# Nanobody variants against a DUF3870 domain-containing protein from Bacillota

Target sequence: MKTLIVAGHARLPGGMAAKSLYETITITAEVDRKYGVIIEASCTLATEHARTYFSSLLKGYSLQDGLEEPLEEIRTRYLGKAGNALESALKDLYKQYQQVNS

Starting nanobody (VHH), numbered sequentially along the chain: QVQLVESGGGLVQAGDSLRLSCAASGRISRIHLYGWFRQAPGKERERVASIITRGGETDYADSVKGRFTISRDNAKRTLYLQMNTLKPEDTAVYYCAAGILYEFDYWGQGTQVTVSS

This is the structural model for those sequences.
């Protein structure tokens, strides 16, 4: 199975711990080439627990189906201050995915 | 977050057919793989059949090829196992399973199938 990495970025809100180390939040997703299914994901949240949990929210979704359900997972399951930035970064990631596959 | 409930098991005679159903509920849109497993007393659980949600590719254990057919109905969120030409060796508890990626993460409670000679 062949995979590729897609990345997206967004600005972090002021005053957050992640912002003190980074100015942007980054999401990376490893997706299979044929169906766009997210095999693994990560992000620049400050704790490994948060990064691991974030990956668990996205695994299995296909970028070919759009972002409605992945965004809902973030909204309902991640209640940290970086939530809006994660959503924006995922939307940016999707735009990059669409450019590569169009 | 995914629930699976099997039905359709029972007692049949060798040569009969039986269709198992599995109702899936919850957040099933991220499920990549569905399967049927079985476990006879004193034996390890074995995969009987599987189907990939995208593309519909199927795979079968050698012992059931040509006799069993896995299928799904997305509108009804139901997985089926059509079992034809049943043999006493097919006697087992049959489990519906679902996986997000390459492993089966969710399991039903199982349904008994007994095939008498």
């Amino acid at each position: 199975m062949k995979t590729l990495i897609v990345a997206g970025h967004a600005r972090l809100p002021g005053g957050m711990a992640a912002k003190s180390l980074y100015e942007t939040i980054t999401i990376t997703a490893e997706v299979d080439r044929k169906y766009g299914v997210i095999i693994e994901a990560s992000c620049t949240l400050a704790t490994e627990h948060a990064r691991t949990y974030f990956s668990s929210l996205l695994k299995g979704y296909s970028l070919q189906d759009g972002l409605e359900e992945p965004l809902e997972e973030i909204r309902t399951r991640y209640l940290g201050k970086a939530g809006n930035a994660l959503e924006s970064a995922l939307k940016d990631l999707y735009k990059q995915y669409q450019q590569v596959n169009s | 977050q995914v629930q699976l409930v099997e039905s359709g098991g029972g007692l049949v005679q060798a040569g009969d057919s039986l269709r198992l159903s599995c109702a899936a509920s919850g957040r099933i849109s991220r499920i990549h793989l569905y399967g049927w497993f079985r476990q006879a007393p004193g034996k390890e659980r074995e995969r009987v059949a599987s189907i990939i949600t995208r593309g519909g590719e199927t795979d079968y254990a050698d012992s059931v090829k040509g006799r069993f057919t896995i299928s799904r109905d997305n509108a009804k969120r139901t997985l089926y196992l059509q079992m034809n030409t049943l043999k006493p060796e097919d006697t087992a508890v049959y489990y519906c399973a679902a996986g997000i990626l390459y492993e089966f993460d969710y399991w039903g409670q199982g349904t008994q199938v007994t095939v008498s000679s």

All structures and effects described here are predictions, and none rests on measurement.

## Leucine 101 to isoleucine, tyrosine 102 to threonine

This variant is predicted to bind about as tightly as the baseline, the starting nanobody. In CDR3, Leu101 packs against the target's Ile39 and Lys59, whereas Ile101 reaches only Ile39. Tyr102 rests on target Met1 and Ile39, while the smaller Thr102 just grazes Met1. The lost contacts seem to cost little, but the mutations are not kept.

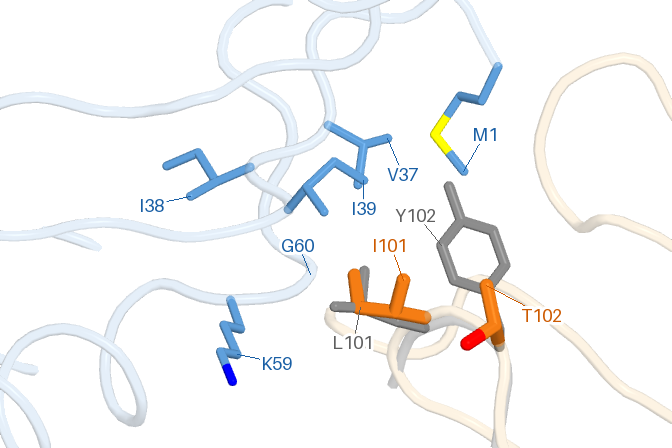
Leucine 101 to isoleucine and tyrosine 102 to threonine near target Met1, Ile39 and Lys59, with old side chains gray, new ones orange and target residues blue. Only one of the repeated predictions is pictured each time, with dashes for its possible hydrogen bonds; the text goes by what most predictions agree on, which may be fewer bonds.

## Arginine 27 to threonine, serine 29 to glutamate

With these CDR1 mutations, binding is predicted to weaken. Arg27 forms a salt bridge with target Glu73, despite lying near target Arg77, and Ser29 hydrogen-bonds to target Glu69. The variant has no reliable pose, but removing a positive charge and adding a negative one plausibly suits these helical glutamates poorly. The baseline stays.

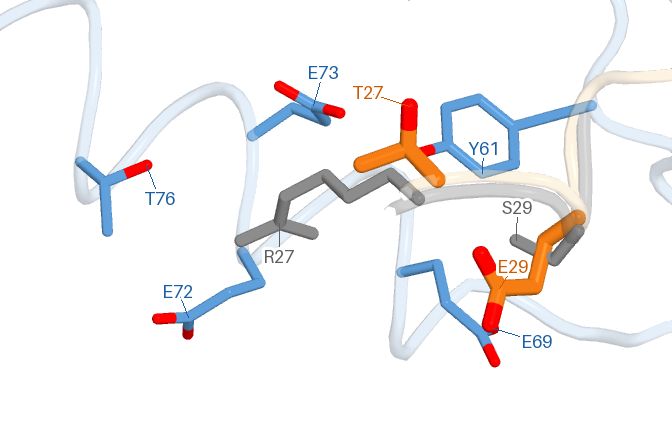
Arginine 27 to threonine and serine 29 to glutamate near target Glu69 and Glu73.

## Arginine 30 to isoleucine, tyrosine 102 to glycine

The predicted change in binding is a large decrease. Arg30 in CDR1 hydrogen-bonds to the target backbone at Ser56 and Lys59 and lies against Gly60 and Tyr61. An isoleucine side chain cannot donate those bonds, and glycine removes the ring that covers target Met1 and Ile39. Either loss could matter, and the variant's placement is uncertain.

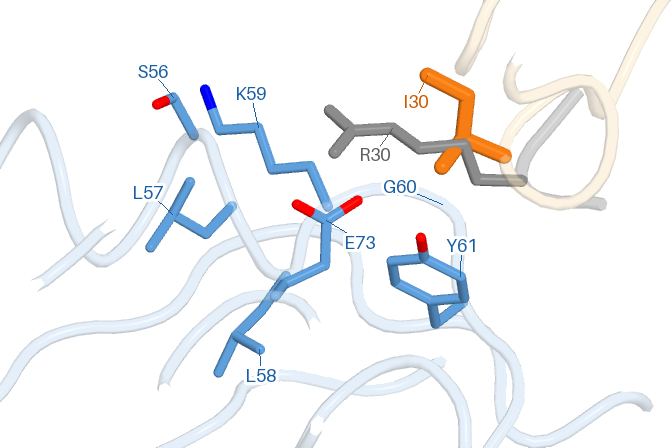
Arginine 30 to isoleucine, overlaid on the earlier pose, near target Ser56, Lys59, Gly60 and Tyr61.

## Leucine 101 to methionine

The computed verdict is a loss. Leu101 sits against target Ile39 and Lys59, and with methionine no convincing pose emerges. Both residues are hydrophobic, so the site may prefer a compact, branched side chain to a long, flexible one.

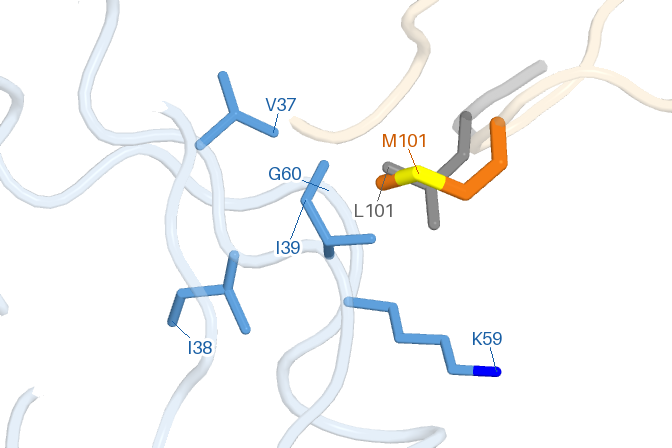
Leucine 101 to methionine near target Ile39 and Lys59.

## Isoleucine 52 to glutamine, isoleucine 100 to proline

This pair yields a binder predicted to grip far more firmly, and it becomes the baseline. Ile52 in CDR2 has no consistent target contact, and Gln52 only brushes target Tyr35. Pro100 packs on target Lys59, as Ile100 does.

The larger changes lie elsewhere. The binder's His32 now packs on target Val37 and hydrogen-bonds to the Gly60 backbone, and Leu101 reaches target Asp32, while Tyr102 leaves Met1. Proline restricts the backbone and may hold CDR3 in a useful shape, but the two mutations cannot be credited separately.

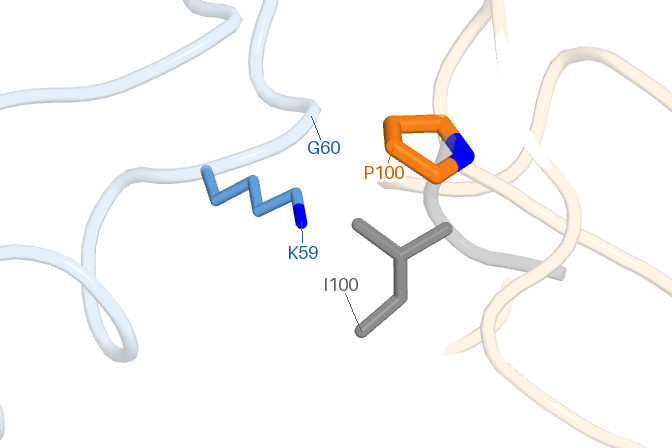
Isoleucine 100 to proline near target Lys59 and Gly60.

## Histidine 32 to phenylalanine, tyrosine 102 to phenylalanine

This variant is expected to bind far less tightly than the new baseline. His32 bonds to the target's Gly60 backbone, and Tyr102 now hydrogen-bonds to target Asp32 while packing against it and Lys2, Thr3 and Ile39. Phenylalanine keeps a ring at each position but has no polar group. Losing these bonds is a plausible cause, though no dependable pose confirms it.

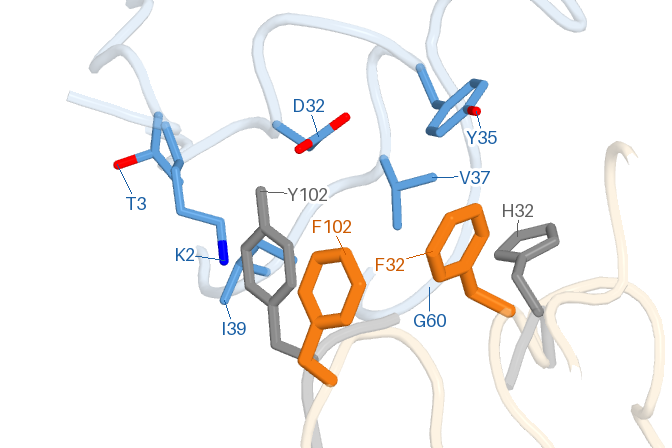
Histidine 32 and tyrosine 102 to phenylalanine, overlaid on the earlier pose, near target Asp32, Val37, Ile39 and Gly60.

## Arginine 54 to valine, glycine 55 to asparagine

If these CDR2 mutations are introduced, binding is expected to weaken. Arg54 packs on target Tyr35 and forms a salt bridge with Asp65. Val54 touches Tyr35 and Gln64 but cannot pair with a charge, while Asn55 packs on Tyr35, which Gly55 only skims.

Elsewhere, Arg30 gains a salt bridge to target Glu73 and Tyr102 meets Tyr35, but CDR3 loses packing on target Thr3, Ile39 and Lys59. The gains apparently do not make up for the losses.

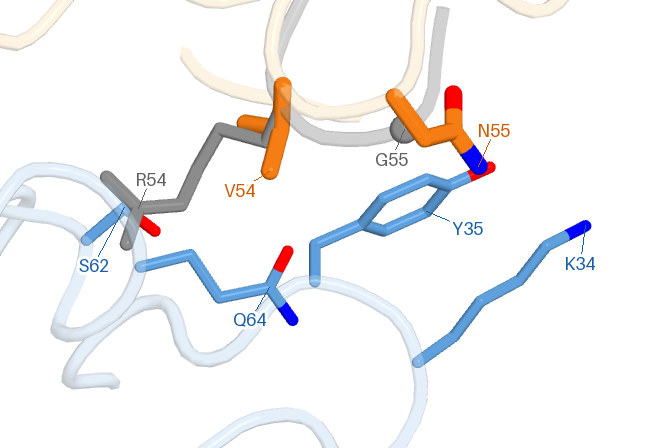
Arginine 54 to valine and glycine 55 to asparagine near target Tyr35 and Gln64, with the old binder overlaid on the new pose.

## Arginine 30 to glutamate, tyrosine 102 to lysine

Predicted binding falls sharply. Glutamate cannot replace Arg30 as a hydrogen-bond donor to the target's Ser56 backbone. Lysine could in principle pair with target Asp32, but it lacks the flat ring that Tyr102 lays against Lys2, Thr3 and Ile39. The variant cannot be placed reliably, and the share of each mutation is unknown.

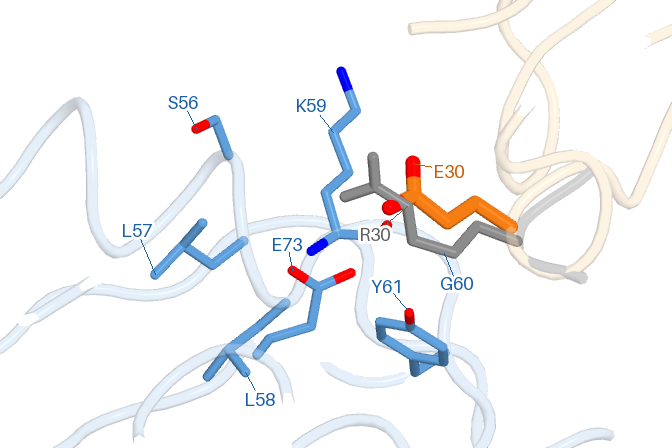
Arginine 30 to glutamate, overlaid on the earlier pose, near target Ser56, Gly60 and Tyr61.

## Arginine 54 to alanine, leucine 101 to isoleucine

The modelled result is a large loss. Alanine has neither the charge for target Asp65 nor arginine's reach along Tyr35. Isoleucine reshapes a side chain that touches target Asp32, Tyr35, Val37 and Ile39. No trustworthy pose results, but this second setback on replacing Arg54 suggests that its salt bridge matters.

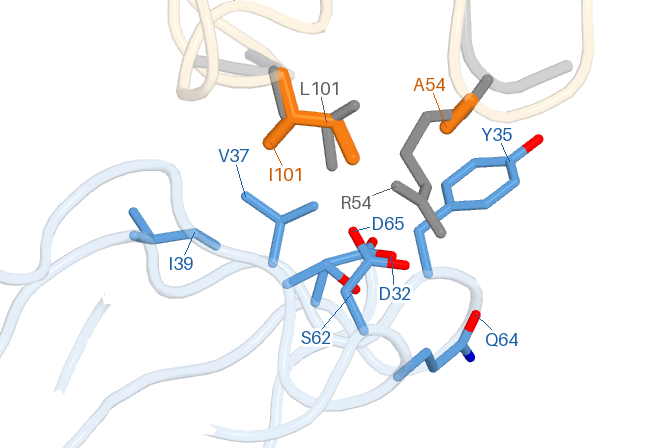
Arginine 54 to alanine and leucine 101 to isoleucine near target Tyr35, Val37, Ile39 and Asp65.

## Histidine 32 to tyrosine, glycine 55 to leucine

These mutations yield a binder expected to hold the target far less firmly. Tyrosine is larger than His32, which fits against target Val37 and bonds to the Gly60 backbone. Leucine adds bulk beside target Tyr35 and removes glycine's backbone freedom. Either could disturb the fit, and the pose is too uncertain to tell.

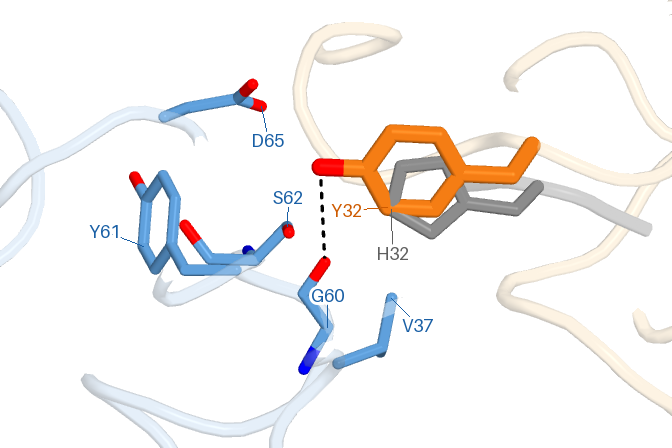
Histidine 32 to tyrosine near target Val37, Gly60 and Ser62.

## Isoleucine 28 to leucine, aspartate 105 to tryptophan

This variant is predicted to bind more tightly, and it becomes the baseline. Neither residue at CDR1 position 28 makes lasting contact with the target. In CDR3, Asp105 forms a salt bridge with target Lys59, and Trp105 packs against that lysine instead. An indole ring can cover a lysine's hydrocarbon stem, which may be worth more than an exposed charge pair, although neither mutation is tested alone.

Arg27 also gains a salt bridge to target Glu69, and Ser29 packs on Tyr61. Tyr102 regains target Met1 but loses packing on Thr3 and Asp32, and Pro100 comes away from Lys59.

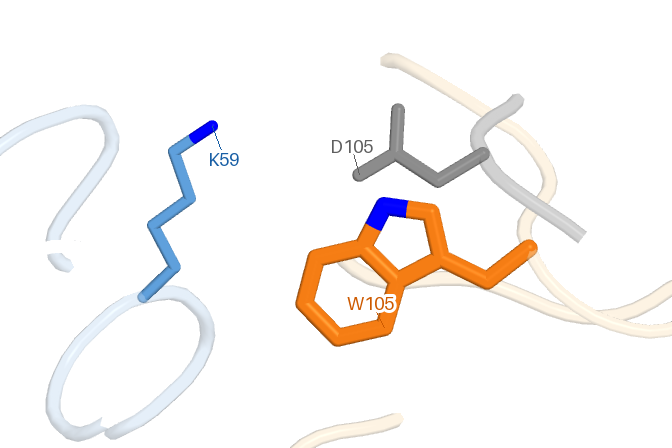
Aspartate 105 to tryptophan beside target Lys59.

## Proline 100 to tyrosine

With tyrosine here, binding is predicted to weaken greatly. Pro100 only grazes target Gly60, whereas Tyr100 packs on both Lys59 and Gly60. However, Trp105 loses Lys59, Arg27 its bridge to Glu69, and Ser29 its contact with Tyr61. The large ring seems to compete with Trp105 and unsettle CDR1.

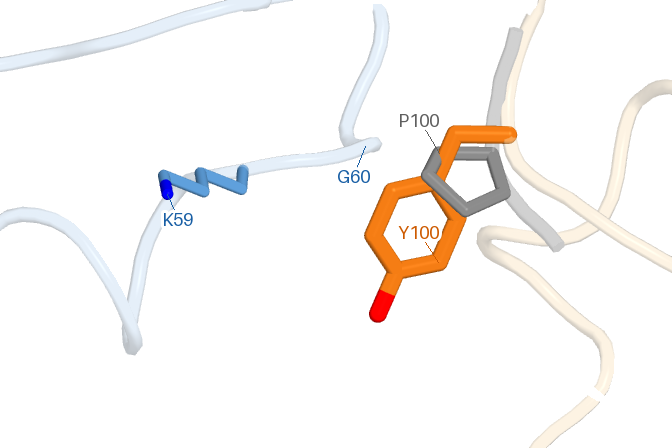
Proline 100 to tyrosine near target Lys59 and Gly60.

## Serine 29 to lysine

The computed change in binding is a steep drop. Ser29 packs on target Tyr61 and hydrogen-bonds to Glu69. Lys29 forms a salt bridge with Glu69, but Arg27 loses its own, and the Tyr61 contact disappears. A new bond from Arg30 to the target's Leu57 backbone does not compensate. Lysine appears to take a neighbor's partner while giving up serine's close fit.

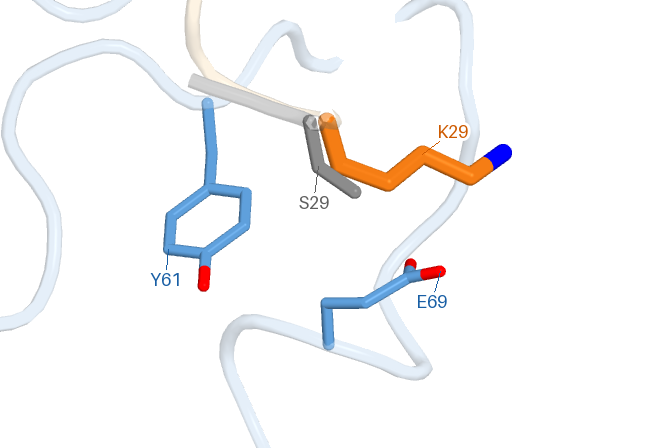
Serine 29 to lysine near target Tyr61 and Glu69.

## Serine 29 to glycine, proline 100 to valine

The predicted verdict is a large loss. Gly29 bonds to target Glu69 through its backbone but no longer packs on Tyr61, and Val100 touches target Lys59. Arg27 lies along target Glu69, Glu72 and Glu73 without its salt bridge, the binder's Glu57 loses a bridge to target Lys34, and Leu101 leaves Asp32. Both mutations allow more backbone motion, which may loosen the loops.

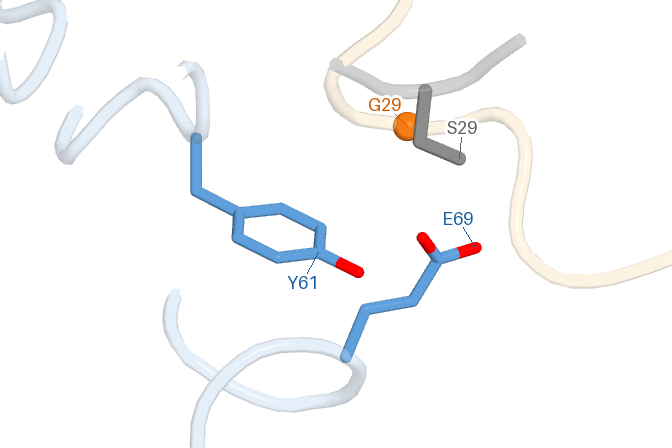
Serine 29 to glycine near target Tyr61 and Glu69.

## Histidine 32 to tyrosine

This mutation yields a binder modelled to grip far less firmly. Tyr32 keeps the packing on target Val37, adds Ser62 and hydrogen-bonds to Asp65, but forfeits histidine's bond to the Gly60 backbone. Arg30 gains a bridge to target Glu73, while Ser29 leaves Tyr61. Together with the earlier variants at position 32, this suggests that histidine's size and backbone bond suit the site.

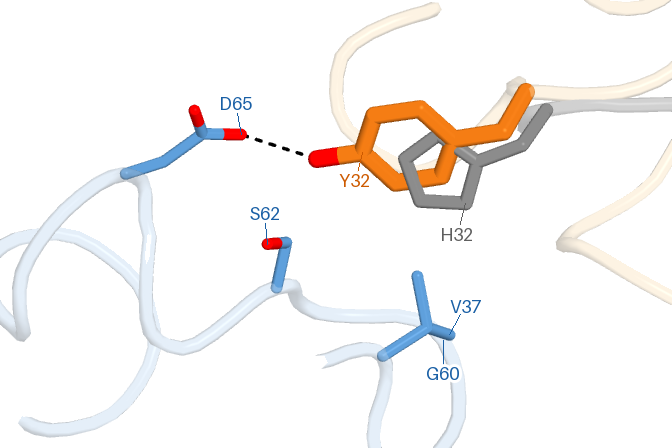
Histidine 32 to tyrosine near target Val37, Gly60, Ser62 and Asp65.

## Leucine 101 to isoleucine

Taken alone, this mutation is predicted to tighten binding, and it is kept. Leu101 packs on target Asp32, Tyr35 and Val37. Ile101 retains Asp32 and Val37, and neighboring Tyr102 recovers its packing on Asp32. These small shifts do not clearly explain the gain. The result does point to alanine 54 as the likelier problem in the earlier pairing, though that baseline differs.

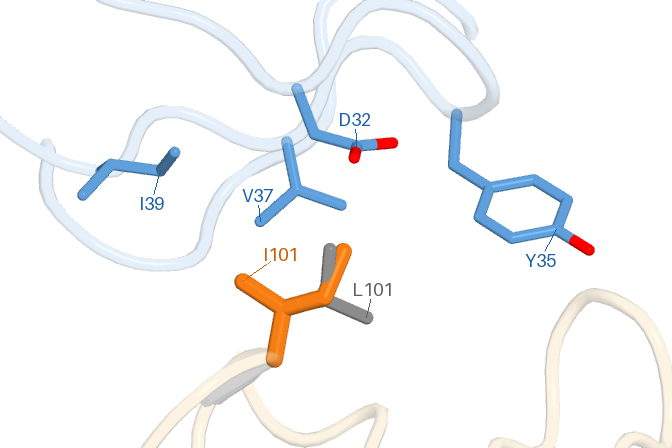
Leucine 101 to isoleucine near target Asp32, Tyr35 and Val37.

## The final design

The best design overall carries isoleucine 28 to leucine, isoleucine 52 to glutamine, isoleucine 100 to proline, leucine 101 to isoleucine and aspartate 105 to tryptophan. It is predicted to bind far better than the start, with a confidently modelled interface.

Final sequence: QVQLVESGGGLVQAGDSLRLSCAASGRLSRIHLYGWFRQAPGKERERVASIQTRGGETDYADSVKGRFTISRDNAKRTLYLQMNTLKPEDTAVYYCAAGPIYEFWYWGQGTQVTVSS

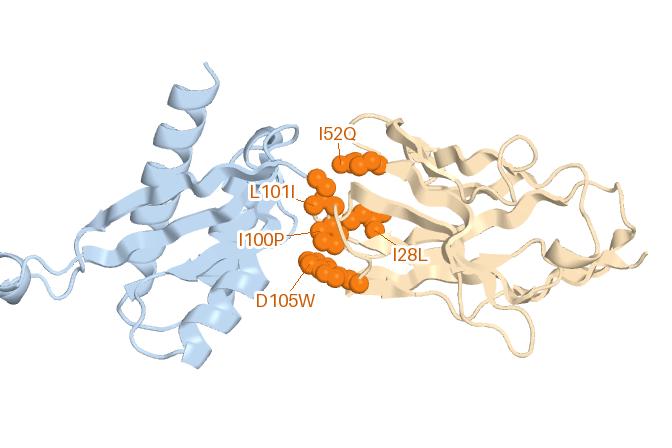
The final complex, with the target pale blue, the binder pale orange and side chains that differ from the start as orange spheres.

## What the target wants from a binder

In CDR1, the predictions favor a positive Arg27 and a small, polar Ser29 facing target Glu69. They also favor hydrogen bonds to the target backbone, from Arg30 to Ser56 and Lys59 and from His32 to Gly60. In CDR2, Gln52 and Arg54 rest on target Tyr35, with the arginine pairing with Asp65.

In CDR3, they favor proline at 100, a branched hydrophobic residue at 101 against target Val37, and Trp105 against Lys59. Tyr102 covers target Met1 and Ile39 and bonds to Asp32, though an early variant tolerates threonine there. Evidence for positions 27, 28, 30, 52, 54, 102 and 105 comes only from paired mutations.

The predictions disfavor lysine at 29, tyrosine at 32 or 100, methionine at 101, and variants that remove the interface arginines. Added contacts tend not to pay when they displace those that neighboring residues already make.